# Side-chain swaps in a minibinder against a ketosteroid isomerase-like protein

The target was a ketosteroid isomerase-like protein from Alphaproteobacteria. Its site combined strands, part of a helix and several loops rich in glycine and proline.

Target sequence: MKTSPIRLSFAACSCFLAVSCASLPTNSANEELRLMETSREWSQAAASGDVDAIIRYWADDAVVLMSGLPTFRGKEAIRTYVTESMKLPGFRISWEPVEAHVSASGDMGYLLERTQVTVPGPSGGLETQQFRTVTIWRKQGDGSWRNVVDIATPGAGATQAH

Starting minibinder, 94 residues: MSVKELLEKLKRLLEEYEKSGGDEEKKKQIEELMKKLINAVYPNASEEEREELMMYWIKLLIFAKSNDKILAFVMKNLFSVLESVVKDNDDDDD

Computed backbone of the complex, before any changes:
């Protein structure tokens, strides 16, 4: 039983819309903004080429799923992959978060991201490939976000609504 | 040599590479042949096919010098993509 006496009137539907907007998801919306900013900072760290700075965004138990490869588990396997990528001449990677969603408890979230990778093409010039990326994140006790799952699929996708 | 003949040659080299346990000379021949095949099919491949080819090309570059087990997975998958692209073109025009 709802305990507010004011909403006993028959016009309650309109009033309830206003009440629900006022009462709750401020913490989730703030954490979504924090998670998007964390991802942008991570993309900047990747652009610097500092492997240690890049690796710090993954949790110790993180996994990376890449099509056609075994699952990469934990920071050591991920570090090897990152290090080998950075050795490629002309290698660049960047991404931008497009959507953020954080759980009601605020302890987990995910991002949908657009990712670009530049490498030498098979004909010799640098070529850029787009990916759609899902990153799943866990909030740490200190309030920071760490990536626990990282999945990429090739392509920009069918739609980029404004 | 036709794209189909190149693809059959690549298949034999991959089988020989696997049997040899990672012969470095065969690895070099495979990488050059894959480059040649990608360049041959890419202009007429669909956008989705191009994206998949480039995804495996990136992985081939990353793992070429590091992990032979991972490289073998990449080579097998890239061969399958090349085979599929060649088959699609054949069905449309021939």
């Amino acid at each position: 039983m709802k305990t507010s006496p004011i909403r006993l009137s028959f016009a309650a539907c309109s009033c309830f819309l206003a009440v629900s907007c006022a009462s709750l998801p401020t913490n989730s919306a703030n954490e979504e903004l924090r998670l998007m900013e964390t991802s942008r900072e991570w993309s900047q760290a990747a652009a610097s080429g500092d492997v240690d700075a890049i690796i710090r965004y993954w949790a110790d138990d993180a996994v990376v799923l890449m099509s056609g490869l075994p699952t990469f588990r934990g920071k050591e396997a991920i570090r090897t992959y990152v290090t080998e990528s950075m050795k490629l001449p002309g290698f660049r990677i960047s991404w931008e978060p497009v959507e953020a969603h954080v759980s009601a408890s605020g302890d987990m979230g995910y991002l949908l991201e657009r990712t670009q990778v530049t490498v030498p093409g098979p004909s010799g010039g640098l070529e850029t490939q787009q990916f759609r990326t899902v990153t799943i994140w866990r909030k740490q006790g200190d309030g920071s976000w760490r990536n626990v799952v990282d999945i990429a699929t090739p392509g920009a996708g069918a739609t980029q609504a404004h | 040599m036709s794209v189909k003949e190149l693809l059959e040659k690549l298949k034999r080299l991959l089988e020989e590479y696997e049997k040899s346990g990672g012969d470095e000379e065969k690895k070099k021949q495979i990488e050059e042949l894959m480059k040649k095949l990608i360049n041959a099919v890419y202009p007429n491949a669909s956008e989705e096919e191009r994206e998949e080819l480039m995804m495996y090309w990136i992985k081939l570059l990353i793992f070429a010098k590091s992990n032979d087990k991972i490289l073998a997975f990449v080579m097998k998958n890239l061969f399958s993509v090349l085979e599929s692209v060649v088959k699609d073109n054949d069905d449309d025009d021939d």

On the target, Val119, Gln129 and Phe131 formed a strand surface, Pro122 sat in a loop, and Leu69, Phe72 and Tyr81 offered a hydrophobic patch. The binder met these mainly with helix 3, flanked by helices 2 and 4.

All structures and binding outcomes here were predicted by computer, and none was measured. Each round made one swap in the best design so far, called the reference.

## Round 1: phenylalanine 73 to tryptophan

Swapping phenylalanine 73 to tryptophan left computed binding about level, and the reference stood. In binder helix 4, Phe73 had rested on target Pro70. The larger ring also reached target Leu69, but that added contact brought no evident benefit.

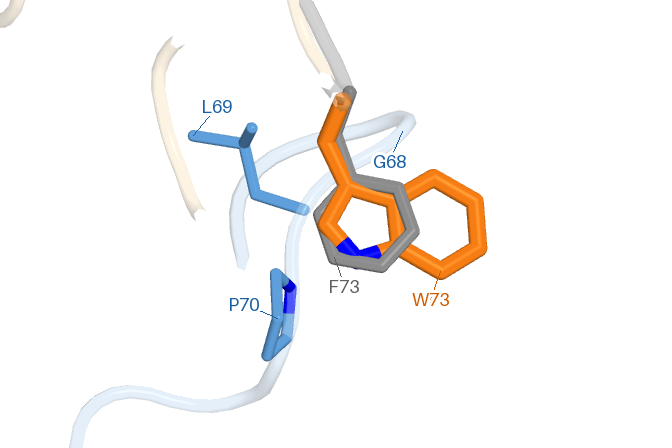
Phenylalanine 73 (gray) to tryptophan (orange), with target Gly68, Leu69 and Pro70 in blue. These views use one predicted model apiece and draw its polar contacts as dashes; a bond that most other predictions lack is treated as absent in the text.

## Round 2: tyrosine 56 to serine

With tyrosine 56 changed to serine, computed binding went down, and the swap was dropped. From helix 3, Tyr56 had lain against target Gly68, whereas serine made no lasting contact. Binder Asn77 also lost its hydrogen bond to that glycine, although binder Phe73 now touched it. Serine was probably too short to reach the loop.

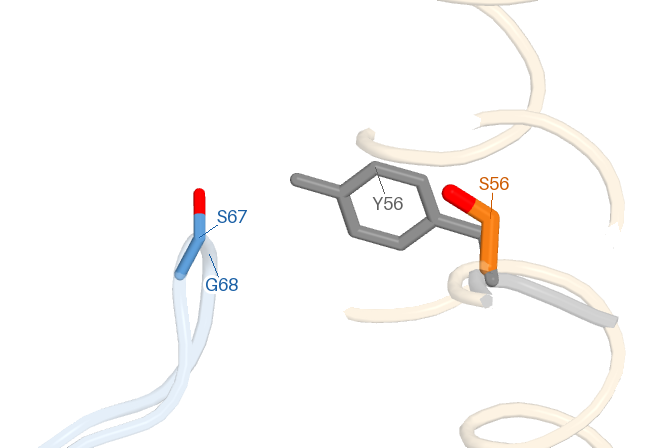
Tyrosine 56 to serine, beside target Ser67 and Gly68.

## Round 3: phenylalanine 63 to tyrosine

The swap of phenylalanine 63 to tyrosine underperformed in silico and was not kept. Phe63, in helix 3, had nestled among target Leu69, Phe72 and Tyr81. Tyrosine retained these and added target Met66, while binder Asn77 lost its hydrogen bond. A hydroxyl is costly to strip of water, so it may have suited this oily patch poorly.

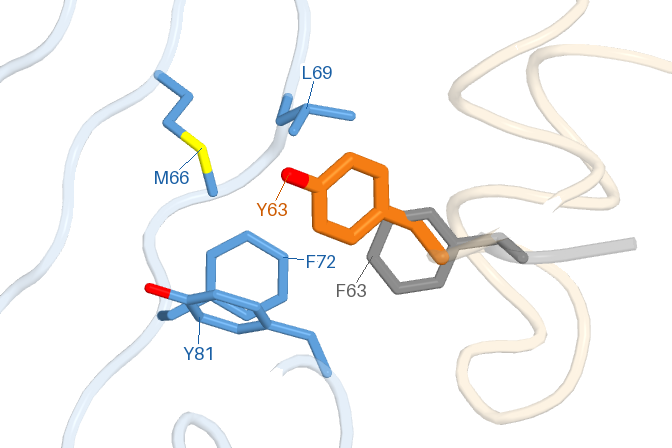
Phenylalanine 63 to tyrosine, among target Met66, Leu69, Phe72 and Tyr81.

## Round 4: methionine 54 to tryptophan

Changing methionine 54 to tryptophan sent computed binding sharply down, so methionine stayed. This helix 3 residue had touched target Pro122 and Gln129. Tryptophan left the proline and spread across target Val117, Val119, Gln129 and Phe131. Despite new contacts elsewhere, binder Ile58 lost target Gln129 and binder Leu61 lost target Val119, suggesting that the bulky ring displaced its neighbours.

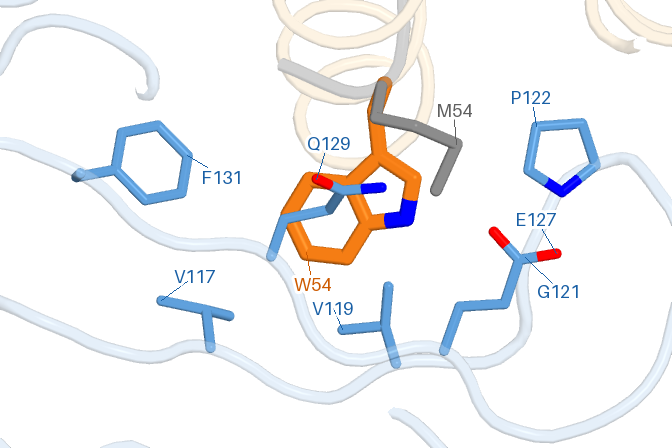
Methionine 54 to tryptophan, with target residues including Val117, Val119, Pro122, Gln129 and Phe131.

## Round 5: asparagine 77 to tyrosine

Computed binding hardly moved on swapping asparagine 77 to tyrosine, and the reference was unchanged. Asn77, in helix 4, had hydrogen-bonded to the backbone of target Gly68. Tyrosine leaned on that glycine instead, apparently a roughly even trade.

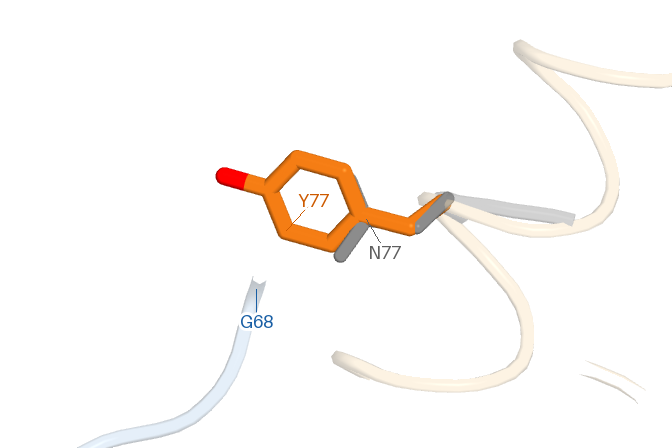
Asparagine 77 to tyrosine, next to target Gly68.

## Round 6: phenylalanine 73 to tyrosine

The swap of phenylalanine 73 to tyrosine outperformed the reference in silico and was carried forward. The ring still rested on target Pro70, with no hydrogen bond to the target seen for its hydroxyl. Elsewhere, binder Phe63 gained target Met66 and binder Val74 gained target Leu69, while binder Lys59 and Ile62 gave up some packing. The interface may have settled more favorably, though the contacts at position 73 did not explain why.

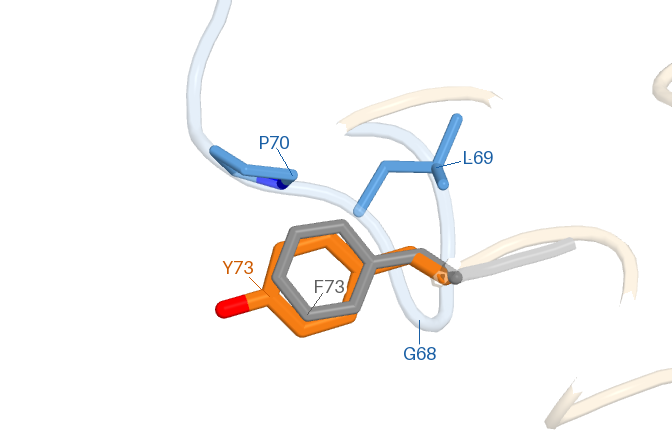
Phenylalanine 73 to tyrosine, alongside target Gly68, Leu69 and Pro70.

## Round 7: phenylalanine 63 to tyrosine

Repeated in the reference that carried Tyr73, phenylalanine 63 to tyrosine drove computed binding far down and was discarded. Phenylalanine had touched target Met66, Leu69, Phe72 and Tyr81, but tyrosine held only Leu69 and Tyr81. Binder Ile70 and Val74 also lost their contacts with this patch. Both attempts were consistent with a surface that favored a ring with no polar tip.

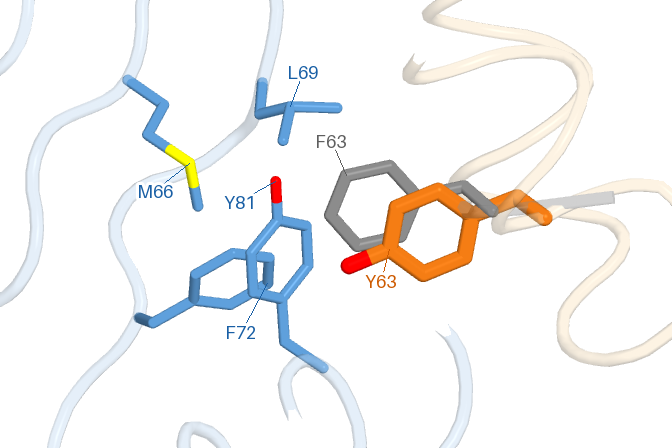
Phenylalanine 63 to tyrosine, with target Met66, Leu69, Phe72 and Tyr81.

## Round 8: methionine 55 to leucine

Swapping methionine 55 to leucine gave a design that underperformed badly in silico and was set aside. From helix 3, Met55 had spanned target Ser67, Phe131 and Pro154. Leucine missed Ser67, and binder Ile58 and Leu61 lost some of their packing on the strands. Methionine's long, flexible chain probably fitted a space that branched leucine could not.

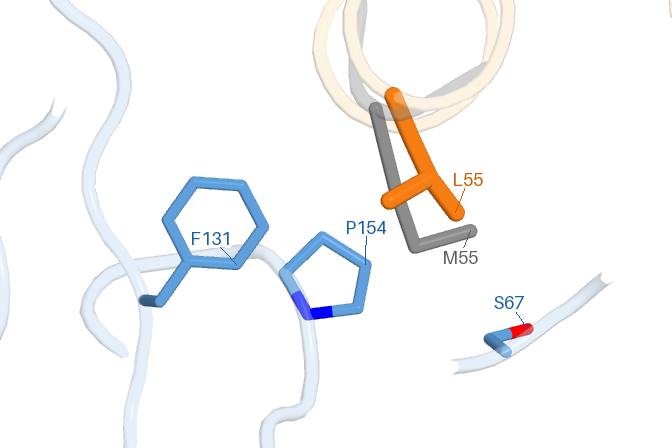
Methionine 55 to leucine, near target Ser67, Phe131 and Pro154.

## Round 9: tyrosine 56 to leucine

The change of tyrosine 56 to leucine lowered computed binding, so the reference held. In this reference, Tyr56 hydrogen-bonded to target Ser67. Leucine had no group to make that bond and found no stable contact, suggesting that hydrophobic bulk alone was insufficient.

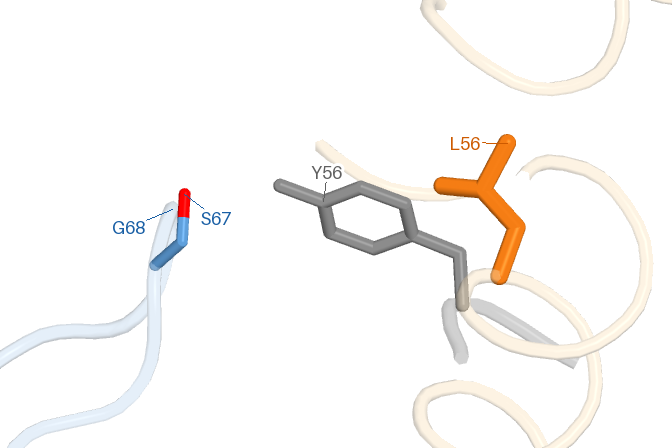
Tyrosine 56 to leucine, with target Ser67 and Gly68.

## Round 10: isoleucine 58 to alanine

Computed binding went down on trimming isoleucine 58 to alanine, and isoleucine was retained. From helix 3, Ile58 had covered target Val117, Val119, Gln129 and Phe131. Alanine's methyl group reached only Val119, probably leaving this largely hydrophobic surface underfilled.

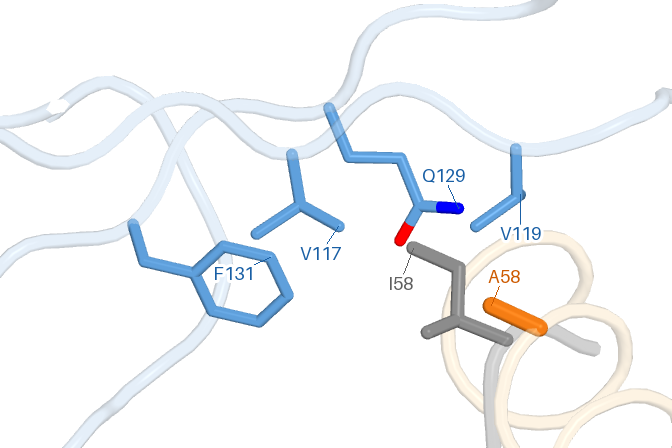
Isoleucine 58 to alanine, facing target Val117, Val119, Gln129 and Phe131.

## Round 11: tryptophan 57 to leucine

After the swap of tryptophan 57 to leucine, computed binding fell steeply, and the reference remained. Trp57, in helix 3, had hydrogen-bonded to the backbone of target Pro120 and lain against target Gly121 and Pro122. The variant could not be placed reliably on the target, so its contacts were unknown. Leucine lacks both the flat ring and its NH donor, and either loss could have mattered.

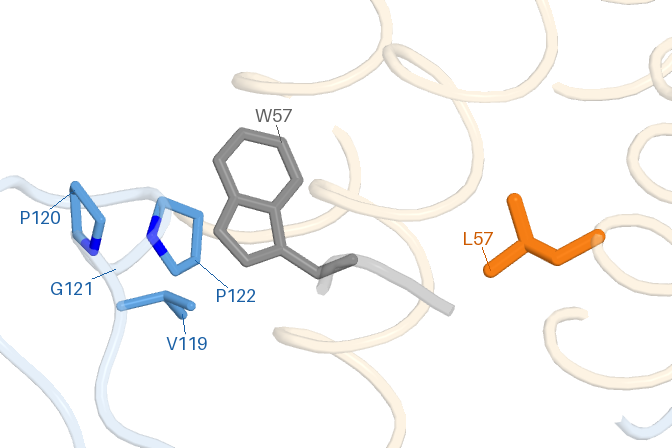
Tryptophan 57 to leucine, with the variant overlaid on the earlier design's pose beside target Val119, Pro120, Gly121 and Pro122.

## Round 12: phenylalanine 63 to leucine

In silico, phenylalanine 63 to leucine underperformed and was not adopted. Leucine kept target Tyr81 but lost target Met66, Leu69 and Phe72, and binder Lys59 lost its hydrogen bond to the backbone of target Ser67. The patch seemed to need phenylalanine's reach as well as its nonpolar character.

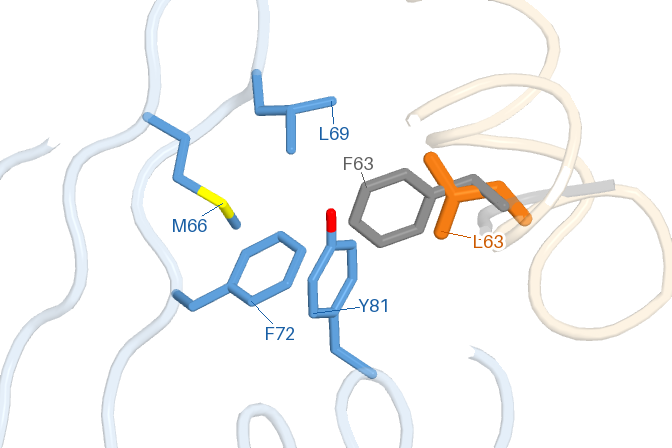
Phenylalanine 63 to leucine, amid target Met66, Leu69, Phe72 and Tyr81.

## Round 13: lysine 35 to valine

Changing lysine 35 to valine brought computed binding down, so lysine stayed. From helix 2, Lys35 had pressed against target Pro122, which valine only grazed. A new hydrogen bond from binder Asn39 to target Ser123 did not make up the difference. Lysine's long hydrocarbon stem was probably serving as a packing surface.

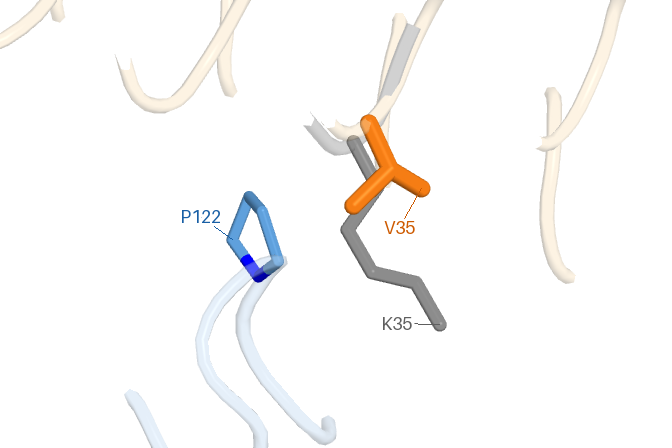
Lysine 35 to valine, beside target Pro122.

## Round 14: tyrosine 56 to glycine

The swap of tyrosine 56 to glycine underperformed by a wide margin in silico and was dropped. The hydrogen bond to target Ser67 vanished, with no persistent contact in its place. Glycine's flexibility may also have destabilized helix 3, which would account for a larger loss than with serine or leucine.

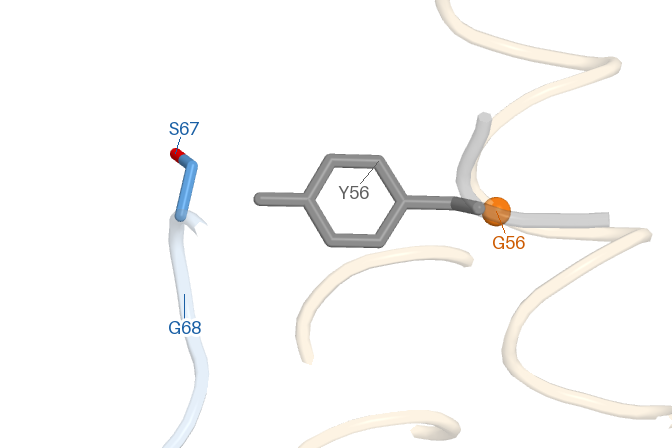
Tyrosine 56 to glycine, near target Ser67 and Gly68.

## Round 15: glutamate 51 to aspartate

Computed binding went up on shortening glutamate 51 to aspartate, and this design became the reference. In helix 3, Glu51 had touched only target Gly155. Aspartate kept that contact, added target Pro154 and hydrogen-bonded to target Gln129, although binder Met54 lost touch with target Glu127. With the charge unchanged, the gain plausibly came from better placement of the carboxylate.

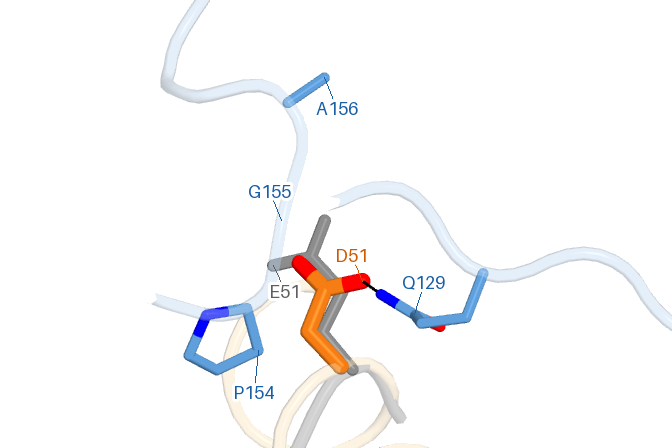
Glutamate 51 to aspartate, with target Gln129, Pro154, Gly155 and Ala156.

## Round 16: asparagine 77 to tyrosine

Tried alongside Asp51 and Tyr73, asparagine 77 to tyrosine left computed binding essentially unchanged and was not kept. Packing against target Gly68 again replaced the hydrogen bond to its backbone, and binder Met54 slipped off target Pro122. Either way of meeting the glycine appeared acceptable.

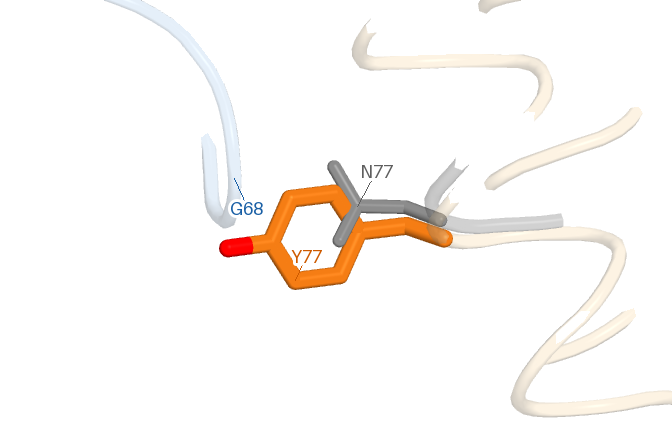
Asparagine 77 to tyrosine, beside target Gly68.

## The final design

The best design came from round 15 and carried two swaps, phenylalanine 73 to tyrosine and glutamate 51 to aspartate. It far outperformed the start in silico, and its interface was predicted with confidence.

Final sequence: MSVKELLEKLKRLLEEYEKSGGDEEKKKQIEELMKKLINAVYPNASEEERDELMMYWIKLLIFAKSNDKILAYVMKNLFSVLESVVKDNDDDDD

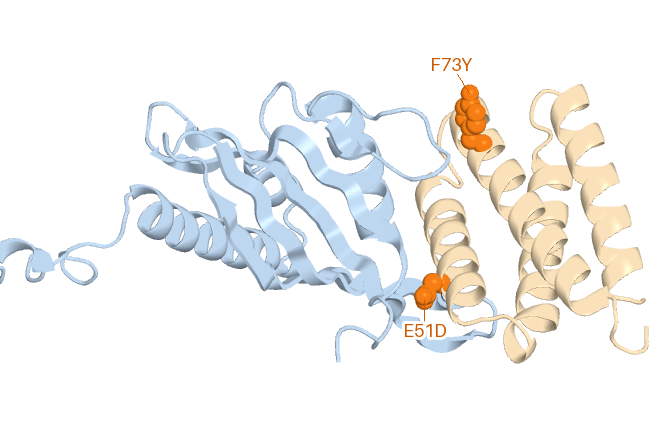
The whole final complex, with the target pale blue, the binder pale orange and the changed binder side chains, Asp51 and Tyr73, as orange spheres.

## What this target wanted from a binder

The predictions favored an interface carried by closely fitted side chains on helix 3. Binder Trp57 supplied a flat ring and a hydrogen bond around target Pro120. Flexible Met54 and Met55 and branched Ile58 on the binder covered the target's strands, and binder Phe63 gave the patch around target Leu69 a nonpolar aromatic ring.

Around that core, the predictions preferred a short acid at binder position 51, long lysine over valine at 35, and tyrosine at 73, while 77 accepted asparagine or tyrosine. Tyrosine was also favored at 56, although it showed no steady target contact in the final model, so its role may have been partly structural.

The predictions argued against tryptophan at binder position 54, leucine at 55, a ring hydroxyl at 63, and smaller side chains at 56, 57, 58 or 63. Touching more of the target did not by itself raise computed binding.